Biochemist: The target is the beta-lactamase hydrolase-like protein phosphatase-like domain-containing protein from Alphaproteobacteria.

Target sequence: MSIRQLTPEFFVAGQITPEDVPALKEHGFASLICNRPDGEEPGQPTVAEVTKAAEEIGLELVFIPVDHSSDLHEAATRTADALKHLPSPVLAYCRSGARSTTLFQAAQSIQT

Starting nanobody, numbered sequentially: QVQLVESGGGMVQPGGSLRLSCAASGFSFGYYYMSWVRRAPGKGPEWVSYISPIGGLIDYADSVKGRFTISRDNAKNTLYLQMNSLKPEDTALYYCARSLEARGLSDLDIWGQGTQVTVSS

Every structure and binding outcome here is a computational prediction, not a measurement.

Give me a call on S28L+L57E in the binder: keep, cut, or indifferent?

Structural biologist: Keep; predicted binding improves. Neither S28 in CDR1 nor L57 in CDR2 has a consistent partner, whereas L28 grazes target H73 and E57 just reaches R4 on a target strand. A glutamate plausibly suits that arginine's positive charge, but either substitution could be responsible. This candidate becomes the template, the best design so far and the base for further substitutions.

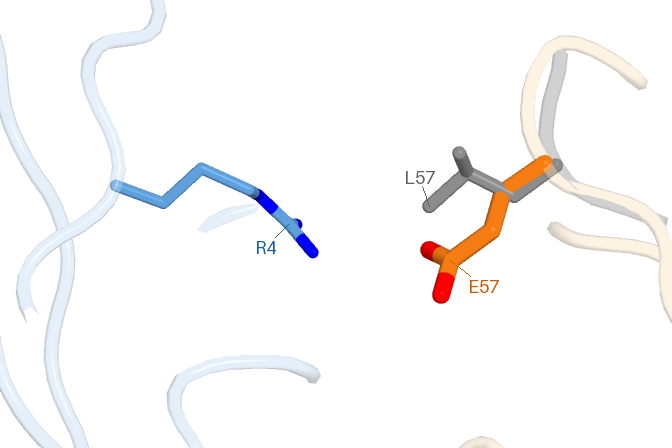
L57E beside target R4, with the old side chain gray, the new one orange and the target's residues blue. Here and below, any dashes link polar atoms that lie close in one sampled model; the description keeps to bonds found in a majority of the models.

Biochemist: After I54Q+E57I, does the binder attach better than before?

Structural biologist: No, it is predicted to attach far less well. In CDR2, Q54 lies against the target's helical Q105 as isoleucine does, while I57 gives up the light contact with target R4. The cost could come from making 54 polar, removing the charge at 57, or both.

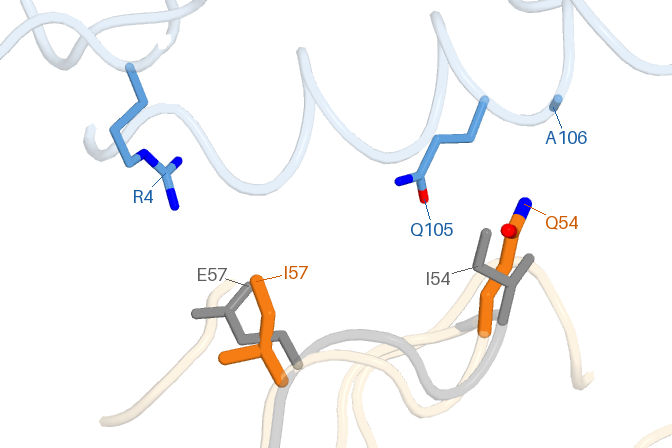
I54Q+E57I with target R4, Q105 and A106.

Biochemist: Does the D109L candidate represent an improvement?

Structural biologist: No, a large predicted regression. D109 in CDR3 only brushes H68 in a target loop, and leucine sits more fully against it. Binder R98 gains hydrogen bonds to H68 and binder L100 reaches target V66, but binder I54 loses target Q105. The added contacts may not make up for that loss and the missing negative charge.

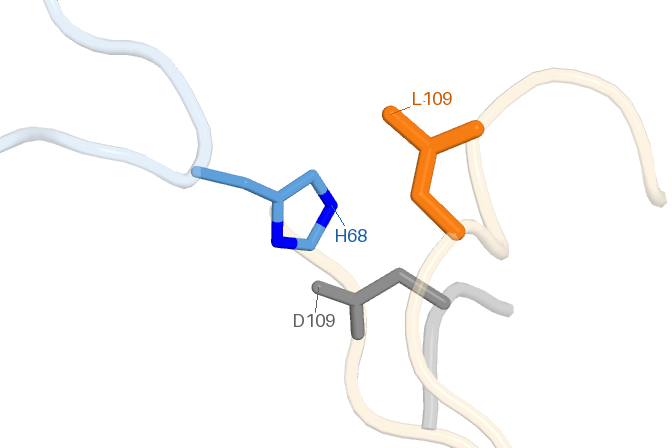
D109L beside target H68.

Biochemist: What's your call on E57L+R103L?

Structural biologist: Cut; modelled binding worsens. L57 still skims target R4, and in CDR3, L103 rests against target R95 and S96, where the arginine hardly reaches R95. Leucine cannot complement R4's charge, which may outweigh the new packing, though the two effects aren't separated.

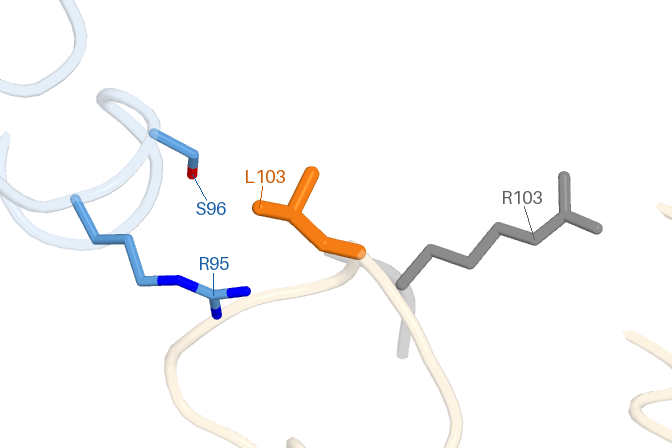
R103L with target R95 and S96.

Biochemist: Could you say whether Y31W makes the binder attach better?

Structural biologist: It is expected to attach far less well. In the template, Y31 of CDR1 nestles against the target's helical L72, H73 and A106 and hydrogen-bonds to H73. With tryptophan, the binder cannot be placed reliably, so there are no new contacts to read. The larger ring may fit poorly, and it lacks tyrosine's hydroxyl.

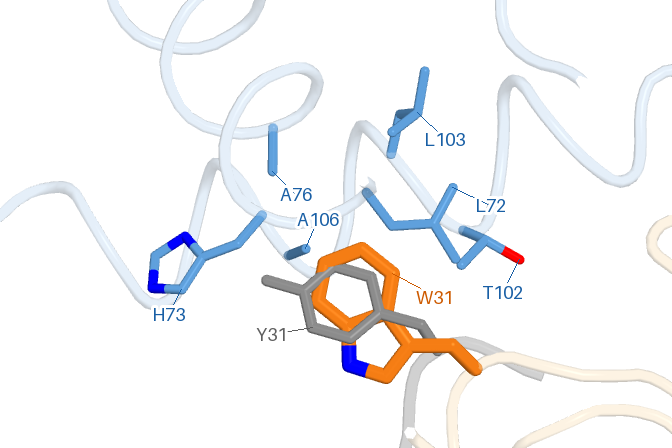
Y31W among target L72, H73, T102 and A106.

Biochemist: Is Y31F+D109S an improvement?

Structural biologist: No, a large computed regression, with no dependable binding arrangement. Phenylalanine drops the hydroxyl that probably makes Y31's hydrogen bond to target H73, and serine removes the charge near target H68. This pair alone cannot apportion the damage.

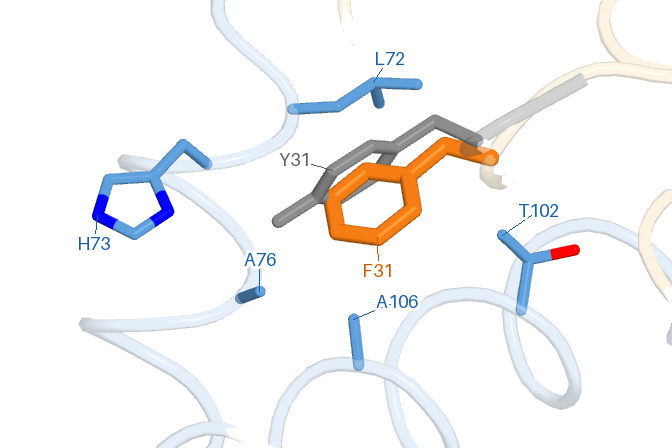
Y31F among target L72, H73, T102 and A106.

Biochemist: Keep, cut, or indifferent on L100I+D109E?

Structural biologist: Indifferent; predicted binding is about flat, so the template stays. L100 in CDR3 contacts target D67, H68, L72 and R99; isoleucine retains D67 and R99 and trades the other two for V66. The longer E109 leans more fully on target H68 while staying acidic. Both substitutions may be tolerated because they conserve the chemistry, or their effects may cancel.

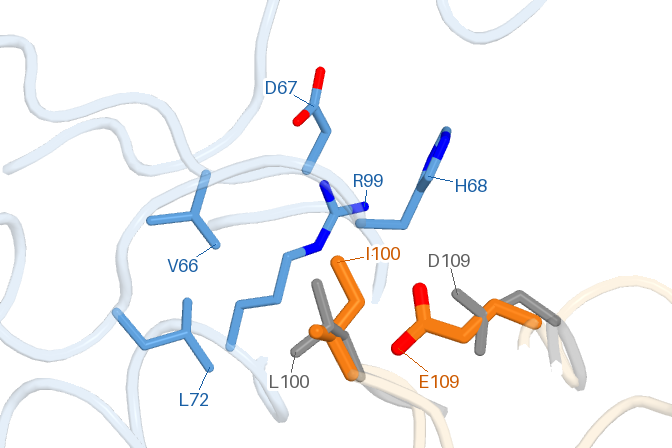
L100I+D109E with target V66, D67, H68, L72 and R99.

Biochemist: Does the binder attach better with I54V+E57I?

Structural biologist: No, far less well in the prediction, which leaves its placement uncertain. Valine shortens the side chain that meets target Q105, and isoleucine removes the acid near target R4. All three candidates so far that replace E57 fall behind, suggesting its charge matters, but each carries a second substitution.

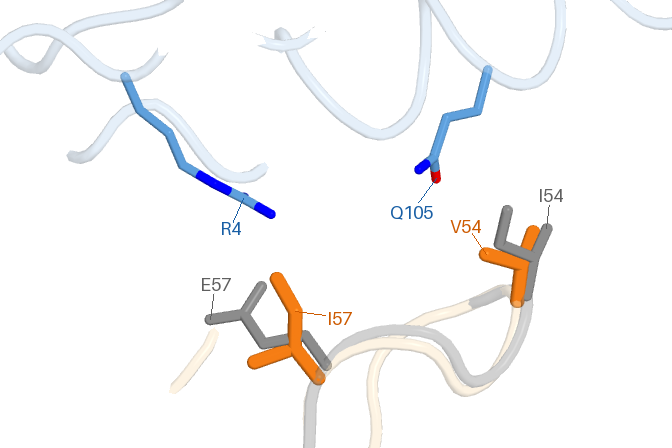
I54V+E57I with target R4 and Q105.

Biochemist: Does Y31I improve on the template?

Structural biologist: No, it is a large predicted regression, and no trustworthy complex emerges. Isoleucine is hydrophobic, but this short, branched side chain probably cannot span target L72, H73 and A106 as tyrosine does, and it has no group to hydrogen-bond with H73.

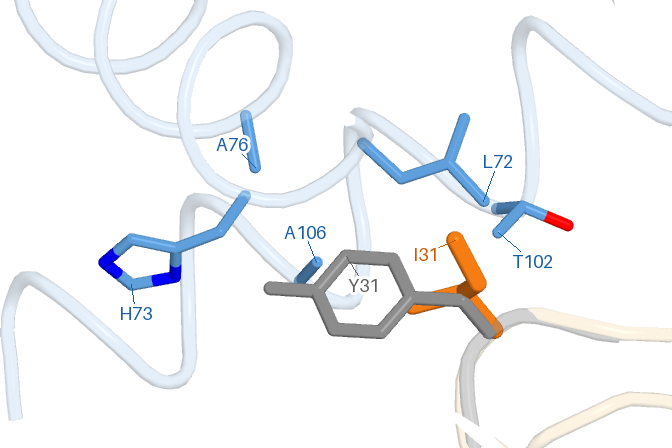
Y31I laid onto the template's pose, with target L72, H73 and A106.

Biochemist: Give me a call on D109Q.

Structural biologist: Cut; computed binding worsens. Like leucine, glutamine makes fuller contact with target H68, while binder R98 gains hydrogen bonds to H68 and binder L100 reaches target V66. However, binder I54 loses target Q105, L100 loses target L72, and binder D107 loses its salt bridge to target R95. Polarity alone seems insufficient at 109; the acid may help hold CDR3 in shape.

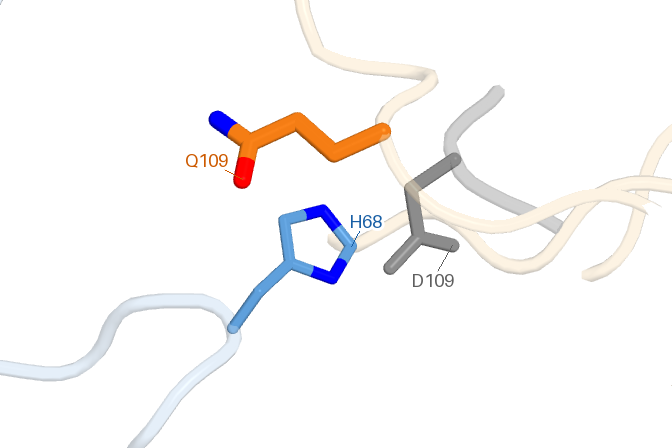
D109Q beside target H68.

Biochemist: After G56D, does the binder attach better?

Structural biologist: Yes, it is predicted to attach far better. G56 in CDR2 has no side chain and no lasting target contact, whereas aspartate hydrogen-bonds to target Q105. A carboxylate is a good acceptor for glutamine's amide, so it probably secures a residue that binder I54 already lies against. The template now carries S28L+G56D+L57E.

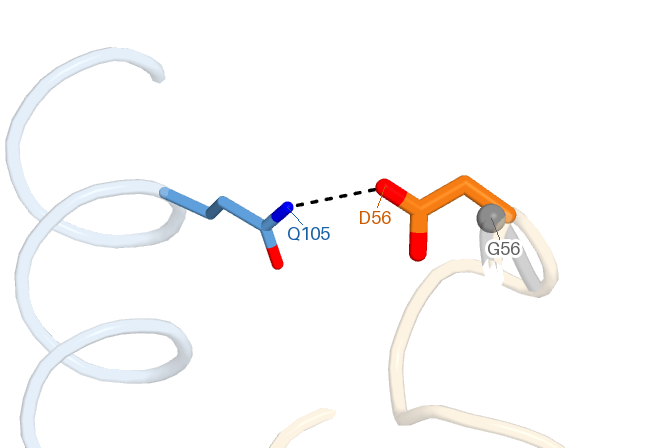
G56D beside target Q105.

Biochemist: On that template, is Y31F alone an improvement?

Structural biologist: No, a large modelled regression, without a reliable pose. Here Y31 contacts target L72, H73, T102 and A106 and hydrogen-bonds to H73. Only the hydroxyl is removed, which suggests that the hydrogen bond is central and an aromatic ring is not enough.

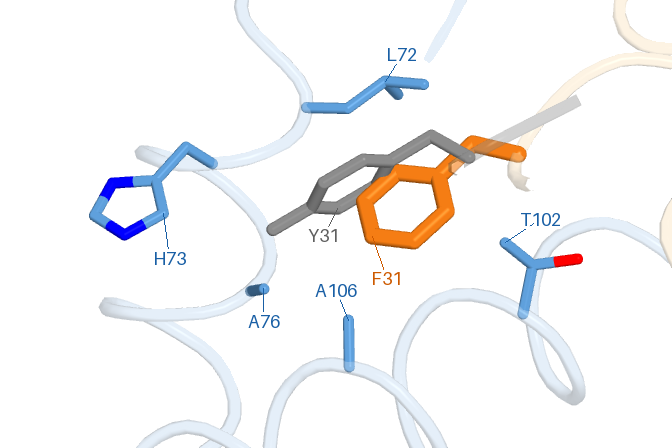
Y31F with target L72, H73, T102 and A106.

Biochemist: And A102F: keep, cut, or indifferent?

Structural biologist: Cut; predicted binding worsens. The CDR3 alanine lightly touches target A98, while phenylalanine finds no regular partner. Neighbouring binder R103 now meets target S96 and comes close to target R95. The bulky ring may shift the loop and bring those two positive charges together.

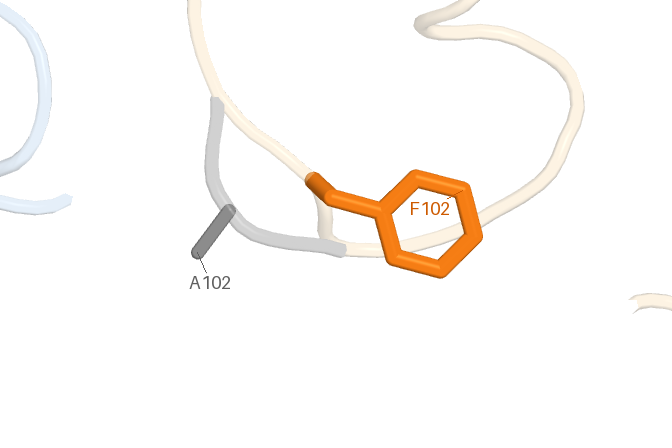
A102F, with no target residue close enough to be drawn.

Biochemist: Does Y31R+L100F make the binder attach better?

Structural biologist: No, far less well by prediction, with no credible placement. Arginine puts a flexible, charged chain where tyrosine meets target L72 and H73, and phenylalanine may crowd leucine's place against target D67, L72 and R99. Their separate effects are unknown.

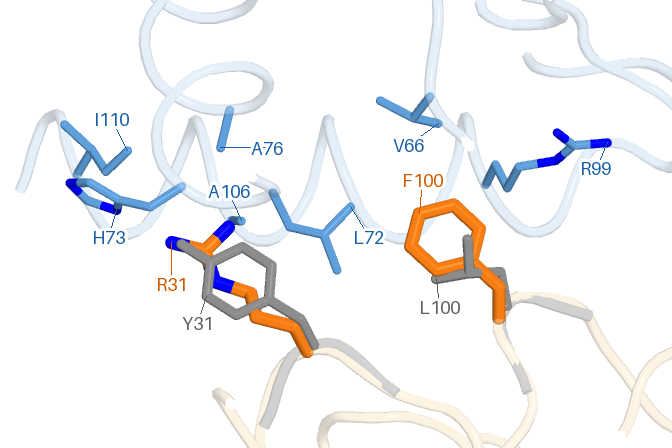
Y31R+L100F laid onto the template's pose, with target L72, H73 and R99.

Biochemist: Does the D107V candidate represent an improvement in binding?

Structural biologist: No, a predicted regression. D107 in CDR3 forms a salt bridge with R95 in a target loop, whereas the nonpolar valine makes only glancing contact with target H68 and R95. Losing the charge pair is the likely cost.

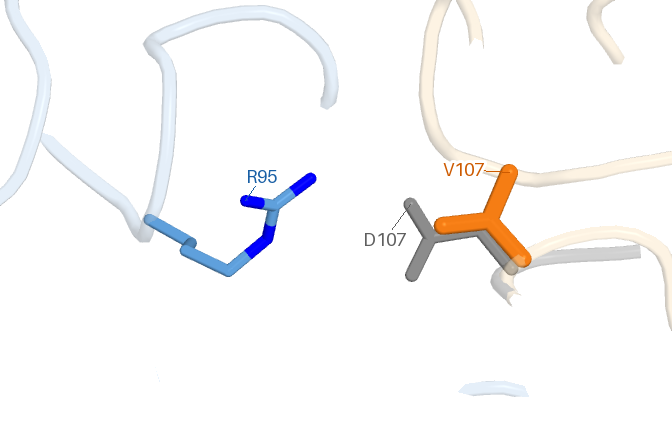
D107V beside target R95.

Biochemist: Your call on P53A+E101D?

Structural biologist: Cut; computed binding worsens sharply. P53 in CDR2 sits against target T102, which alanine scarcely reaches. In CDR3, D101 keeps glutamate's salt bridges to target R95 and R99 and its hydrogen bond to S96, and binder Y31 gains target A76. These contacts don't explain so large a drop; losing proline's rigidity may contribute.

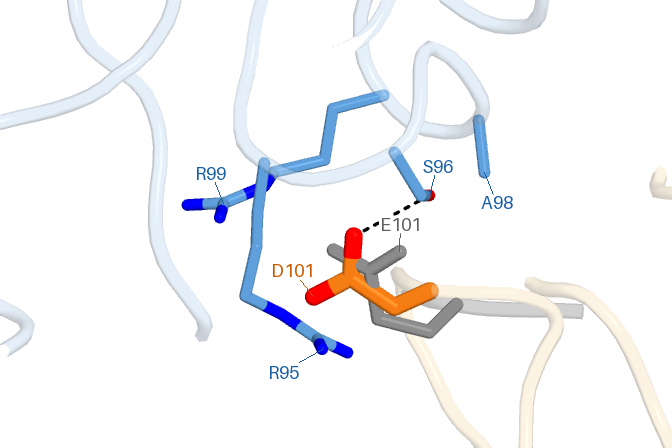
E101D with target R95, S96, A98 and R99.

Biochemist: After Y33D+R98P, does the binder attach better?

Structural biologist: No, it is predicted to attach far less well, and its position is uncertain. In the template, binder Y33 in CDR1 covers target A98, and binder R98 in CDR3 brushes target H68. Aspartate may suit that nonpolar alanine poorly, and proline could distort CDR3.

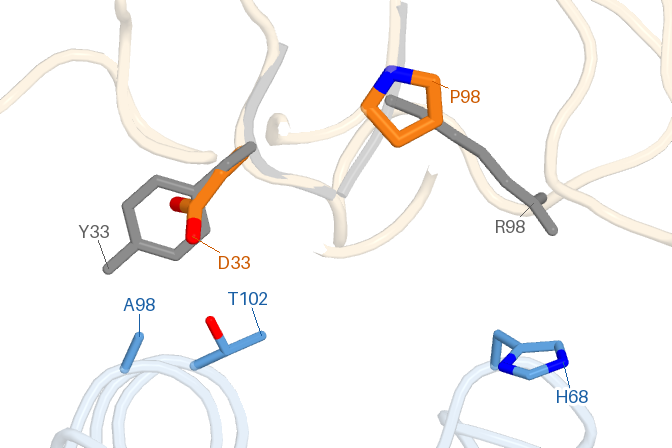
Y33D+R98P laid onto the template's pose, with target H68, A98 and T102.

Biochemist: Does Y31R+Y33P represent an improvement?

Structural biologist: No, a large predicted regression, with no dependable complex. CDR1 loses the rings that meet target L72, H73 and A98, and proline may also bend its backbone.

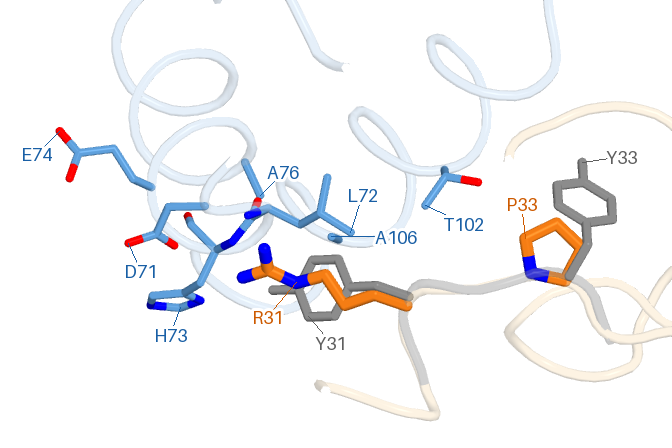
Y31R+Y33P laid onto the template's pose, with target L72, H73, T102 and A106.

Biochemist: Keep, cut, or indifferent on P53Q+D109S?

Structural biologist: Cut; modelled binding worsens greatly, and the pose is unreliable. Glutamine replaces the compact ring against target T102, and serine removes the acid near target H68. Either could be responsible.

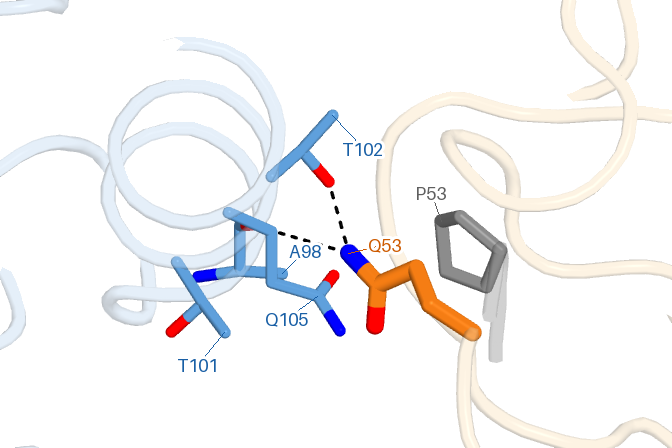
P53Q with target A98, T101, T102 and Q105.

Biochemist: Which design is best overall?

Structural biologist: The template with S28L+G56D+L57E, predicted to bind far better than the start. In its confidently modelled interface, L28 rests on target H73, D56 hydrogen-bonds to target Q105, and E57 forms a salt bridge with target R4.

Its sequence: QVQLVESGGGMVQPGGSLRLSCAASGFLFGYYYMSWVRRAPGKGPEWVSYISPIGDEIDYADSVKGRFTISRDNAKNTLYLQMNSLKPEDTALYYCARSLEARGLSDLDIWGQGTQVTVSS

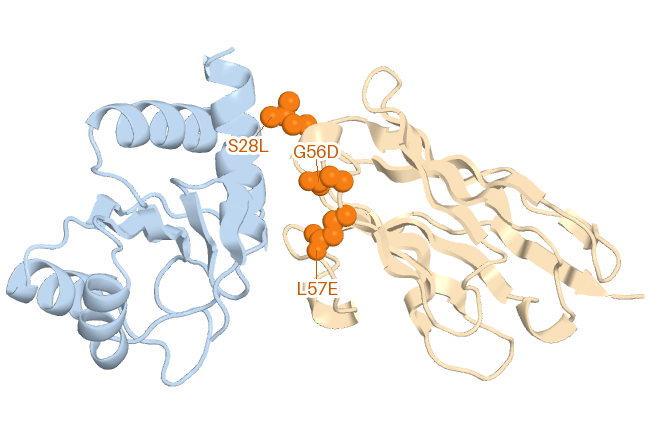
The whole final complex, with the target pale blue, the binder pale orange and the side chains that differ from the start as orange spheres.

Biochemist: So what does this target want from a binder?

Structural biologist: The predictions favor tyrosine at binder position 31, packing against the target's helices and hydrogen-bonding to H73. They favor acids at 56 for target Q105, at 107 for target R95, at 109 near target H68, and probably at 57 for target R4. Binder E101 bridges target R95 and R99, while binder Y32, Y33, P53, I54 and L100 supply packing, though none of these is varied alone. The predictions argue against replacing Y31, neutralizing those acids or putting a bulky ring at binder position 102.